# In Silico Affinity Maturation of a Helical Minibinder

The target was the molybdopterin synthase sulfur carrier subunit from a bacterium of the candidate phyla.

Target sequence: MSSAVCGGGRRARVTRVVFLIPSPLRPLAGGRSRLDVEVAKSPLRLGEALDAMWARYPALCDRVLPELGDHRPHVNVFVGPESCRWSGGLATPVPDGAEVAILPAVSGGSR

Starting binder sequence: PSLEEKKELLIILEKLKDKYEYMLFRLARAGTRESRIEYQKLKKPYNEFIKVYDKVKNEVENQ

In silico complex, binder last:
Amino acid sequence: MSSAVCGGGRRARVTRVVFLIPSPLRPLAGGRSRLDVEVAKSPLRLGEALDAMWARYPALCDRVLPELGDHRPHVNVFVGPESCRWSGGLATPVPDGAEVAILPAVSGGSR
Amino acid sequence: PSLEEKKELLIILEKLKDKYEYMLFRLARAGTRESRIEYQKLKKPYNEFIKVYDKVKNEVENQ
């Protein structure tokens, strides 16, 4: 049985992620509605993509993380048009060029 | 309906809730007059849907 060695001359594979930021969270994202992030990892999982985003925008992490973790998550994260809760949560694969939408739960008439 | 049937319904409702919220999110981002009108057209049925969703969810969780 022969071993195949995939030697690349490249430094690391990069996954490009576009984070789509809802209007209420934009002040915490430098006012941007989209954040383009490159992560030097492939294949990439959602948890790793979010970690890279938090590193650039720690105030966004402070606002979002408590709503993800402790009691009832009030954030719904989509990879493309599908919520990650149906595809493996933080282990969801993030293909190169994926749009990752961060939707805070809205429990009433907020715009 | 049995508890099992309510749990199956809740899964369907959660998937519909996700699609509804994604549609509203994309419309809010589009920034056109047409998308704002469509957003408002969807927001009212969405608010009524959420009332139904919350009721079913509470029934499942309180069994």
């Amino acid at each position: 049985m022969s071993s195949a060695v995939c030697g690349g001359g490249r430094r690391a594979r990069v996954t490009r992620v576009v984070f789509l930021i809802p209007s209420p969270l934009r002040p915490l994202a430098g006012g941007r509605s989209r954040l383009d992030v490159e992560v030097a990892k492939s294949p990439l999982r959602l948890g790793e993509a979010l970690d890279a985003m938090w590193a650039r925008y720690p105030a966004l992490c402070d606002r979002v993380l408590p709503e993800l973790g402790d009691h009832r998550p009030h954030v719904n994260v989509f990879v493309g048009p599908e919520s990650c809760r149906w595809s493996g949560g933080l282990a969801t694969p993030v293909p190169d060029g994926a749009e990752v939408a961060i939707l805070p739960a809205v429990s009433g008439g907020s715009r | 309906p049995s508890l099992e049937e309510k749990k199956e319904l809740l899964i369907i409702l959660e998937k519909l809730k996700d699609k509804y919220e994604y549609m509203l999110f994309r419309l809010a981002r589009a920034g056109t007059r047409e998308s704002r009108i469509e957003y408002q057209k969807l927001k009212k049925p969405y608010n009524e849907f959420i009332k139904v969703y919350d009721k079913v969810k509470n029934e499942v969780e309180n069994q």

Every structure and every binding outcome below was computed from predicted interfaces; none has been measured in a laboratory.

## 1. Lys19 and Arg26

The first mutant carried two substitutions in the binder's helix 1: phenylalanine in place of Lys19 and glutamine in place of Arg26. In the starting design, the first reference, each old residue formed a salt bridge with an acidic target residue, Lys19 with Glu82 and Arg26 with Glu99.

My read on the pair was a probable loss in affinity, so the starting design remained the reference. Phe19 made only slight contact with the target's Pro81, and Gln26 only grazed Leu20 and Glu99. The binder's Arg29, though unchanged, also lost its hydrogen bonds to the target backbone at Ile21 and Ser33. The likely reason is the loss of two charge pairs, though the substitutions were not tested apart.

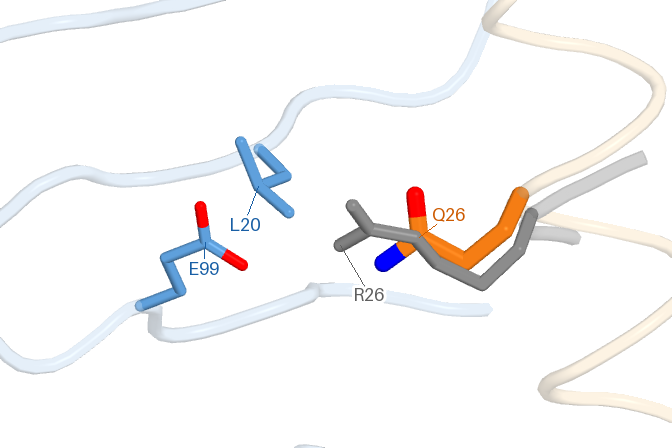
Close-up of glutamine in place of the binder's Arg26, with the old side chain in gray, the new one in orange and the target's Leu20 and Glu99 in blue. Each close-up shows one of several predicted models, with close polar atoms joined by dashes; the description keeps to bonds found in a majority of the models.

## 2. Glu48

This mutant had a single substitution in helix 2, lysine in place of Glu48. The glutamate had no lasting contact with the target, so the change reversed a charge away from the interface.

Once lysine was in the sequence, affinity was predicted to be higher, and this mutant became the reference. Lys48 did not reach the target either. The contacts therefore do not explain the gain; a longer-range effect of charge is possible, but nothing in the model demonstrates it.

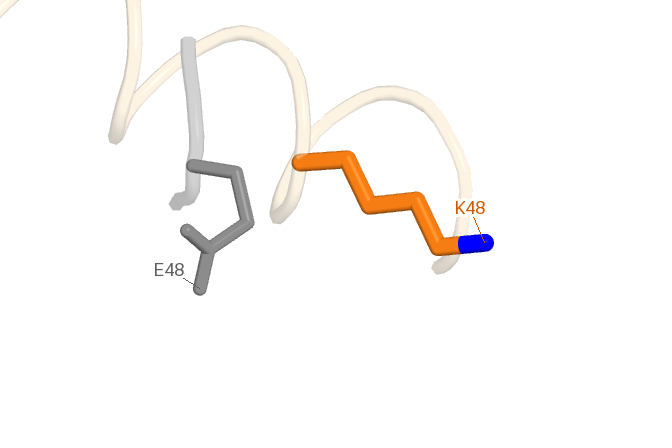
Close-up of lysine in place of the binder's Glu48, with no target residue near enough to be drawn.

## 3. Phe25 and Tyr46

Here leucine stood in place of Phe25 and tryptophan in place of Tyr46. Phe25, in helix 1, lay against a greasy patch of the target made of Leu20, Pro22, Ala101 and Leu103. Tyr46, in helix 2, had no lasting target contact.

Carrying both substitutions, the binder was predicted to bind far worse than the reference, which stayed in place. The mutant's binding pose was too uncertain for its new contacts to be read. Leucine is smaller than phenylalanine and has no ring, so it may have filled the patch poorly, but the tryptophan could have contributed.

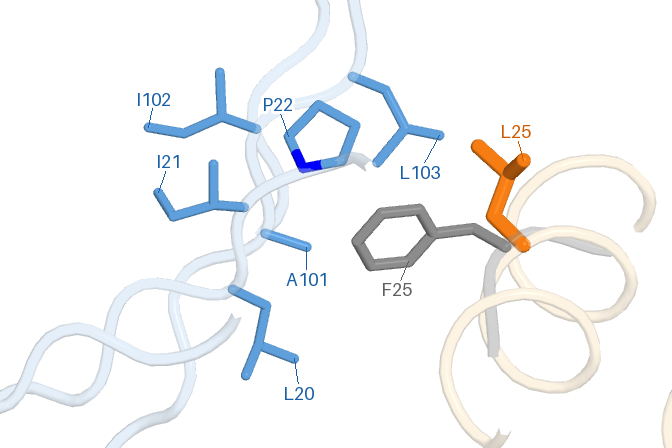
Close-up of leucine in place of the binder's Phe25, laid onto the earlier pose, with target residues including Leu20, Pro22, Ala101 and Leu103.

## 4. Tyr22

The next mutant had methionine in place of Tyr22, one turn before Phe25 in helix 1. The tyrosine rested against the target's Phe78, Gly80 and Pro81, and its side chain hydrogen-bonded to the backbone of Gly80.

The log entry for methionine at position 22 read: binder likely much looser than the reference. The substitution was dropped. The model did not settle on a reliable pose, so the methionine's contacts are unknown. Methionine is greasy but has neither an aromatic ring nor a hydroxyl group, and the loss of one or both probably mattered. With only one substitution, the predicted loss belongs to this position.

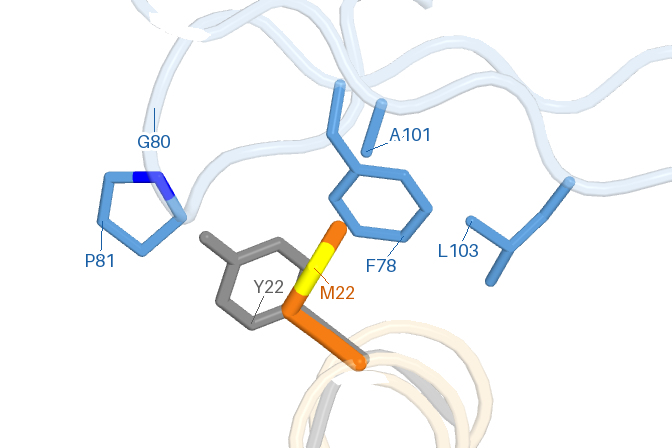
Close-up of methionine in place of the binder's Tyr22, laid onto the earlier pose, with target residues including Phe78, Gly80 and Pro81.

## 5. Glu14 and Phe25

This mutant paired glutamine in place of Glu14 with leucine in place of Phe25. Glu14 sat in helix 1 against the target's Trp86, while Phe25 occupied the patch around Leu20, Pro22, Ala101 and Leu103.

My read on this combination was a probable large loss in affinity, and the reference did not change. Again the pose was too uncertain to show what the new residues touched. Leucine at position 25 had now appeared in two strongly weakened mutants with different partners, which makes it a suspect, though not a proven cause.

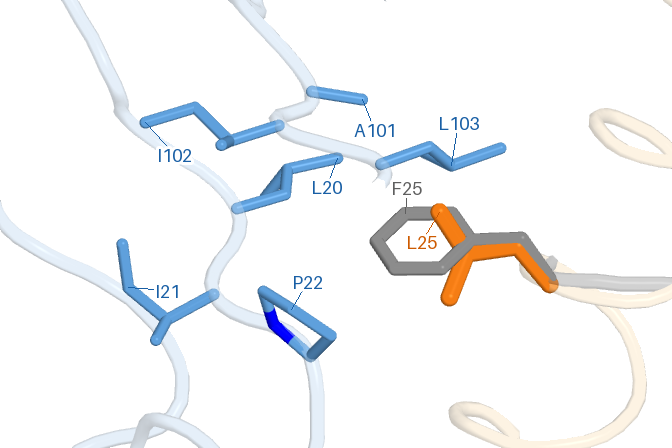
Close-up of leucine in place of the binder's Phe25, laid onto the earlier pose, with target residues including Leu20, Pro22, Ala101 and Leu103.

## 6. Arg26 and Arg29

Two arginines in helix 1 were replaced together: serine in place of Arg26 and methionine in place of Arg29. Arg26 was bridged to the target's Glu99. Arg29 lay along the target's Leu20 and Ser33, with its side chain hydrogen-bonded to the backbone of Ile21 and Ser33.

Once both were in the sequence, affinity was predicted to be lower, and neither was kept. Ser26 made no lasting contact with the target. Met29 still lay against Leu20 and Ser33, but the hydrogen bonds were gone. Losing the charge pair with Glu99 is a plausible cause, although the pair cannot be separated.

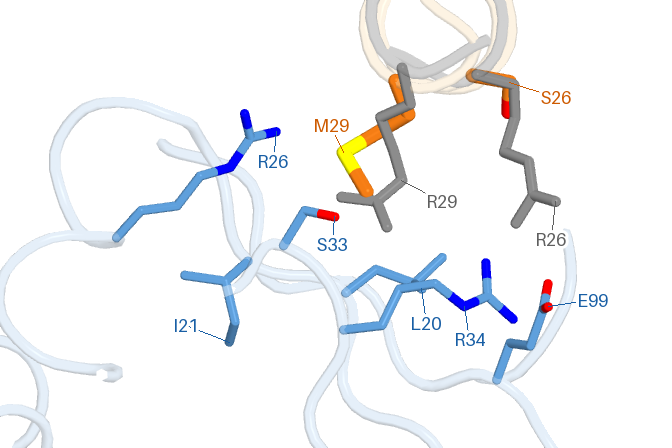
Close-up of serine in place of the binder's Arg26 and methionine in place of its Arg29, with target residues including Leu20, Ser33 and Glu99.

## 7. Ile11

A single substitution put threonine in place of Ile11, near the start of the contact face of helix 1. The isoleucine rested against the target's Trp86.

Carrying threonine, the binder was predicted to bind like the reference, and the isoleucine was retained. Thr11 still rested against Trp86. The two side chains are similar in shape, which may be why the exchange cost so little.

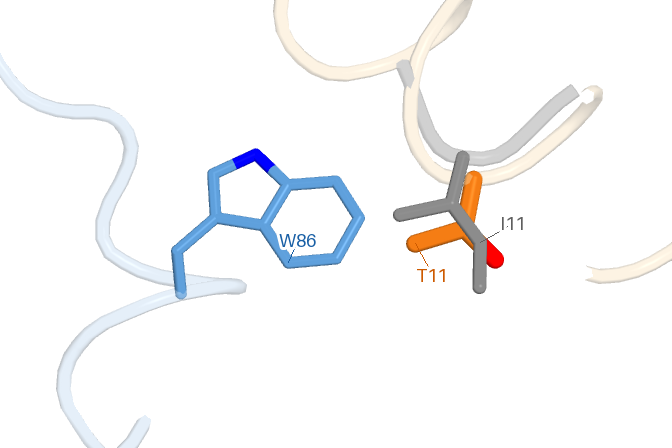
Close-up of threonine in place of the binder's Ile11, with the target's Trp86.

## 8. Asp18 and Asn47

This mutant had alanine in place of Asp18 and phenylalanine in place of Asn47. Asp18, in helix 1, was richly connected: hydrogen bonds to the target's Asn76 and Trp86, a salt bridge with Arg85, and contact with Phe78 and Ser83. Asn47, in helix 2, had no lasting target contact.

The log entry for the pair read: binder likely looser than the reference. The reference held. Ala18 touched only Phe78 and Trp86, and Phe47 did not engage the target. Alanine can form neither the salt bridge nor the side-chain hydrogen bonds, which probably accounts for much of the loss, though a contribution from Phe47 cannot be excluded.

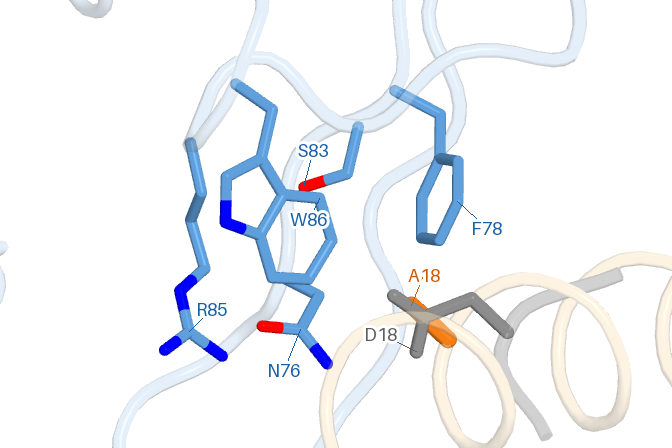
Close-up of alanine in place of the binder's Asp18, with target residues including Asn76, Arg85 and Trp86.

## 9. Lys15 and Phe25

Methionine in place of Lys15 was combined with leucine in place of Phe25. Lys15 lay against the target's Trp86 from helix 1, and Phe25 sat against Leu20, Pro22, Ala101 and Leu103.

My read on this mutant was a probable large loss in affinity, so the reference stood. No trustworthy pose emerged from which to read contacts. This was the third partner for leucine at position 25 and the third large predicted loss, consistent with a need for the larger aromatic ring there. The effect of Met15 remained hidden.

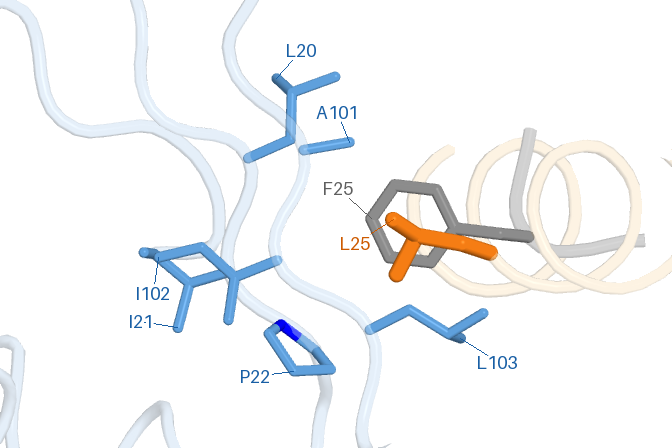
Close-up of leucine in place of the binder's Phe25, with target residues including Leu20, Pro22, Ala101 and Leu103.

## 10. Tyr22 and Lys43

Methionine in place of Tyr22 returned, now with glutamine in place of Lys43. Tyr22 held its place against the target's Phe78, Gly80 and Pro81, with the hydrogen bond to the Gly80 backbone. Lys43, in helix 2, had no lasting target contact.

Once these two were in the sequence, affinity was predicted to be far lower, and both were set aside. The pose was again unreliable. The result matches that of methionine alone, so the loss of tyrosine is enough to explain it.

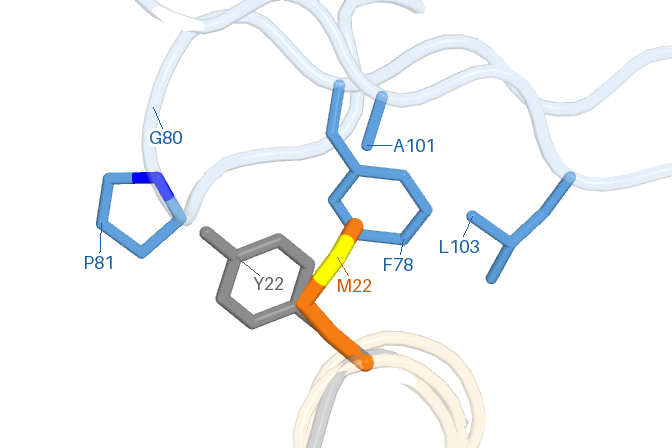
Close-up of methionine in place of the binder's Tyr22, laid onto the earlier pose, with target residues including Phe78, Gly80 and Pro81.

## 11. Phe25 and Arg29

This mutant had tyrosine in place of Phe25 and glutamine in place of Arg29. Phe25 touched the target's Leu20, Pro22, Ala101 and Leu103; Arg29 lay along Leu20 and Ser33 and hydrogen-bonded to the backbone of Ile21 and Ser33.

Carrying both, the binder was predicted to bind far worse than the reference, which was kept. Tyr25 retained Pro22 and Leu103 but lost Leu20 and Ala101, while Gln29 had only loose contact with its surroundings. Tyrosine keeps the ring but adds a polar hydroxyl, which may suit a greasy patch poorly. The weaker contacts of Gln29 may also have contributed.

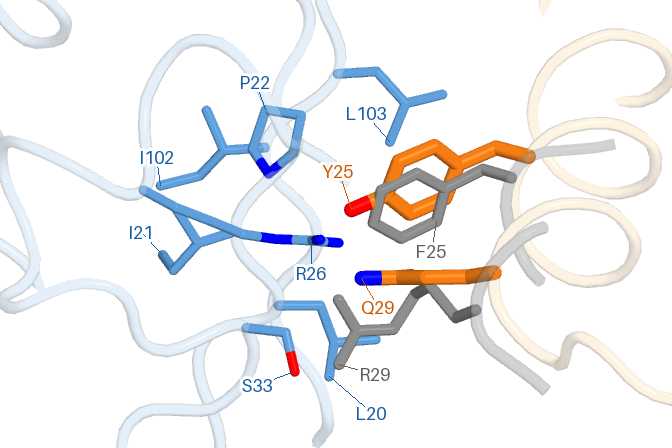
Close-up of tyrosine in place of the binder's Phe25 and glutamine in place of its Arg29, with target residues including Leu20, Pro22, Ser33 and Leu103.

## 12. Lys43

Glycine in place of Lys43 was tested alone. The lysine, in helix 2, had no lasting contact with the target.

The log entry for glycine at position 43 read: binder likely on par with the reference. Lysine was retained. Gly43 made no lasting contact either, which fits the lack of change. Glycine often weakens helices, however, and a prediction of binding need not reveal a cost in stability.

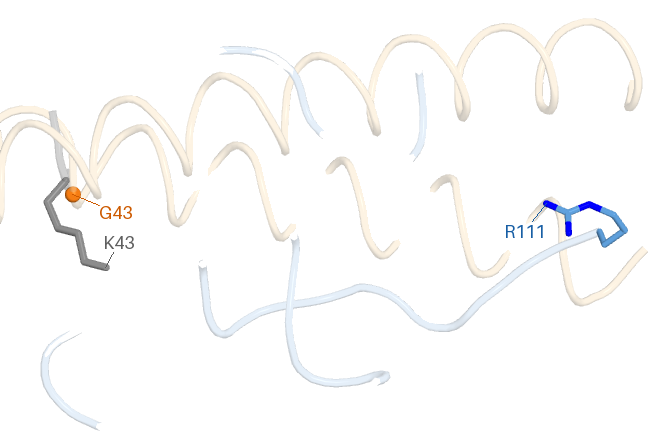
Close-up of glycine in place of the binder's Lys43, with the target's Arg111.

## 13. Glu14 and Arg29

Two helix 1 positions changed together: leucine in place of Glu14 and methionine in place of Arg29. Glu14 rested against the target's Trp86. Arg29 lay against Leu20 and Ser33 and hydrogen-bonded to the backbone of Ile21 and Ser33.

My read on the pair was a probable gain in affinity, and this mutant became the new reference. Leu14 touched both Arg85 and Trp86, while Met29 kept Leu20 and Ser33 without the hydrogen bonds. A greasy side chain probably suits the broad face of Trp86 better than a charged one, but the share owed to each substitution is unknown.

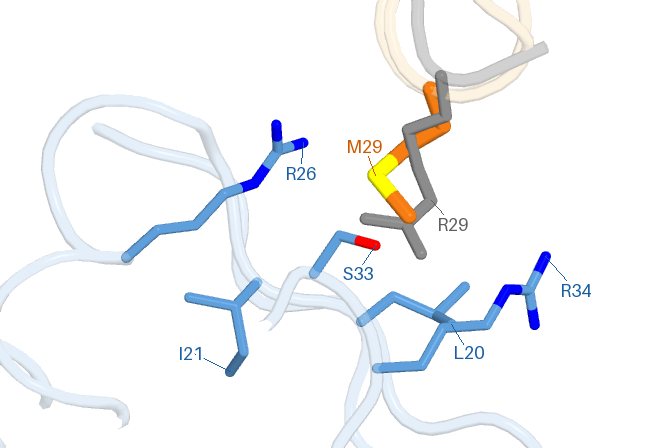
Close-up of methionine in place of the binder's Arg29, with target residues including Leu20, Ile21 and Ser33.

## 14. Glu21 and Met29

Aspartate in place of Glu21 was joined by phenylalanine in place of Met29, both in helix 1. Glu21 touched the target's Val106, and Met29 lay against Leu20 and Ser33.

Once both were in the sequence, affinity was predicted to be higher again, and the pair was carried forward in a new reference. Asp21 made only light contact, now with Leu103. Phe29 kept Leu20 and Ser33 and added Arg34. The larger aromatic side chain offers more surface, a likely source of the gain, though the aspartate was not tested separately.

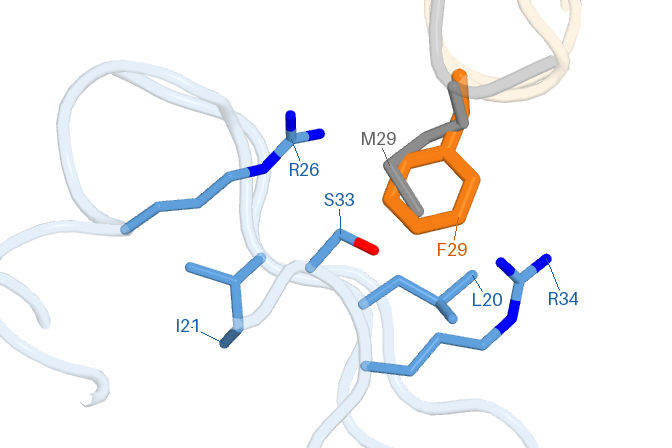
Close-up of phenylalanine in place of the binder's Met29, with target residues including Leu20, Ser33 and Arg34.

## 15. Ala28 and Ile50

This mutant had lysine in place of Ala28, in helix 1, and leucine in place of Ile50, in helix 2. Neither old residue had a lasting contact with the target.

Carrying both, the binder was predicted to bind like the reference, which was left as it was. The new residues stayed clear of the target too, in keeping with the flat result.

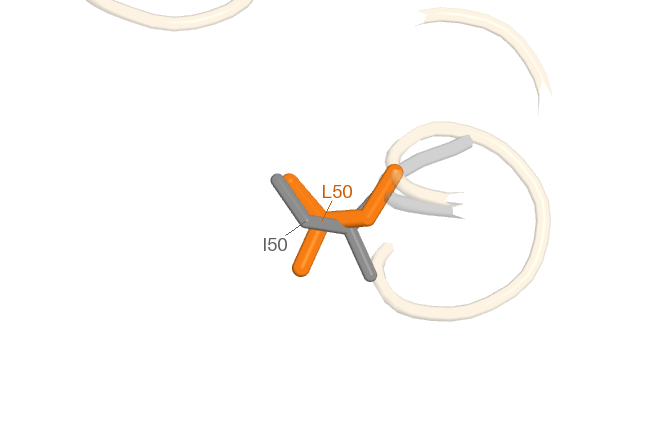
Close-up of leucine in place of the binder's Ile50, with no target residue near enough to be drawn.

## 16. Leu14 and Asp21

Phenylalanine in place of Leu14 was paired with serine in place of Asp21. Leu14 rested against the target's Arg85 and Trp86, and Asp21 had light contact with Leu103.

The log entry for the pair read: binder likely looser than the reference. Both were rejected. Phe14 still touched Arg85 and Trp86, and Ser21 still brushed Leu103, but the neighboring Ile11 lost its contact with Trp86. The bulkier ring may have displaced Ile11, although the role of the serine is unresolved.

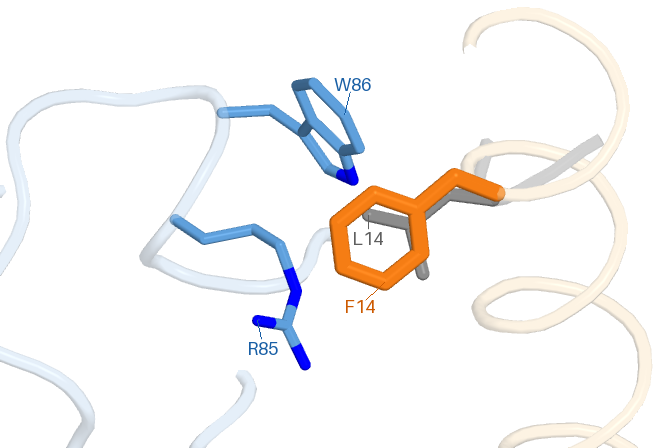
Close-up of phenylalanine in place of the binder's Leu14, with the target's Arg85 and Trp86.

## 17. Lys19 and Tyr22

Glutamate in place of Lys19 was combined with aspartate in place of Tyr22. In the current reference Lys19 had no lasting contact, whereas Tyr22 still held Phe78, Gly80 and Pro81 and hydrogen-bonded to the Gly80 backbone.

My read on this mutant was a probable large loss in affinity, and the reference survived. The pose was too uncertain to reveal new contacts. Aspartate is small and charged, a poor substitute for an aromatic ring beside Phe78 and Pro81. Glu19 may have added to the damage.

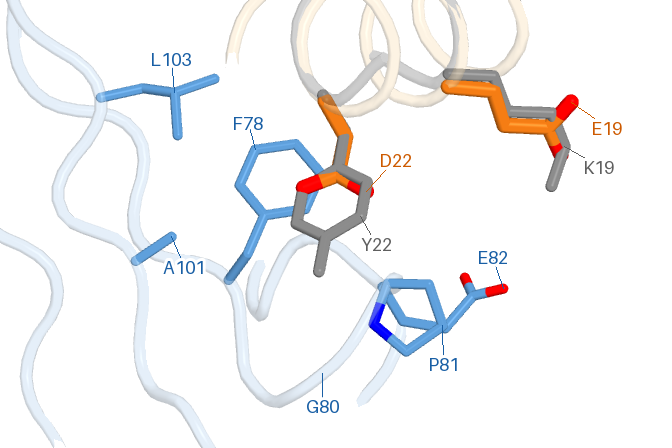
Close-up of glutamate in place of the binder's Lys19 and aspartate in place of its Tyr22, laid onto the earlier pose, with target residues including Phe78, Gly80, Pro81 and Glu82.

## 18. Ile12

The last mutant had alanine in place of Ile12, a helix 1 residue without lasting target contact.

Once alanine was in the sequence, affinity was predicted to be unchanged, and isoleucine was retained. Ala12 did not engage the target either, so the interface gave no reason to expect a shift.

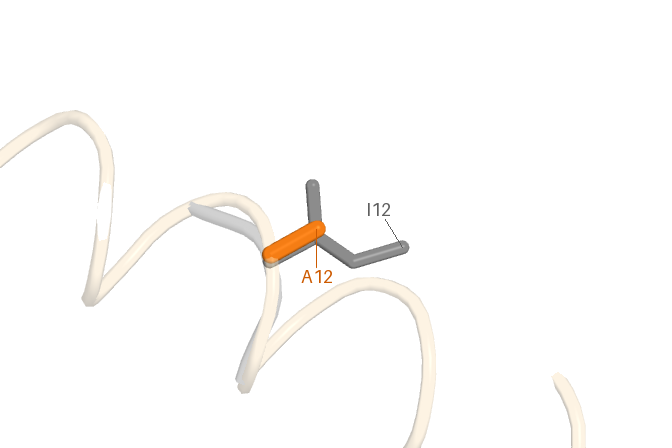
Close-up of alanine in place of the binder's Ile12, with no target residue near enough to be drawn.

## The Final Design

The overall best was the mutant from section 14, predicted to bind far better than the starting design. It carried leucine at position 14, aspartate at 21, phenylalanine at 29 and lysine at 48.

Final binder sequence: PSLEEKKELLIILLKLKDKYDYMLFRLAFAGTRESRIEYQKLKKPYNKFIKVYDKVKNEVENQ

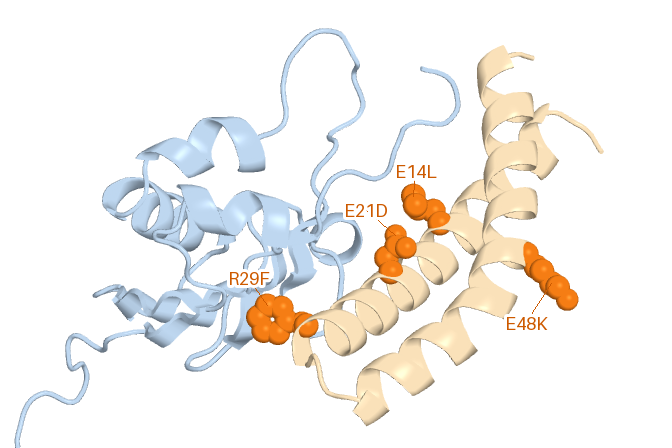
The whole final complex, with the target in pale blue, the binder in pale orange and the side chains that differ from the start shown as orange spheres.

## What This Target Wants from a Binder

The predictions favored a single helical face, running from Ile11 to position 29 of the binder, that matches greasy and charged target patches in turn.

Near its start, the target's Trp86 favored a greasy neighbor. Ile11 and threonine served about equally well, and leucine at 14 belonged to a gaining pair. Phenylalanine at 14 appeared in a losing pair, so more bulk was not clearly better.

Asp18 deserved protection for its links to Arg85, Asn76 and Trp86; alanine appeared there in a weakened pair. Arg26 likewise answered Glu99, and both uncharged replacements came in losing pairs.

The clearest requirement was tyrosine at 22: methionine alone brought a large predicted loss. Phenylalanine at 25 looked nearly as important, since leucine and tyrosine there always accompanied large losses, though never in isolation.

Position 29 favored a broad, greasy side chain over Leu20 and Ser33. Phenylalanine came with a gain, methionine gave mixed results depending on its partner, and glutamine appeared in a severe loss.

Away from the contact face, changes at 12 and 43 made little predicted difference. Lysine at 48 helped for reasons the contacts do not show, while the separate effects at 15, 19 and 21 remain open. Overall, the predictions advise against shrinking the aromatic residues at 22 and 25, placing an acid at 22, or giving up the charge pairs at 18 and 26.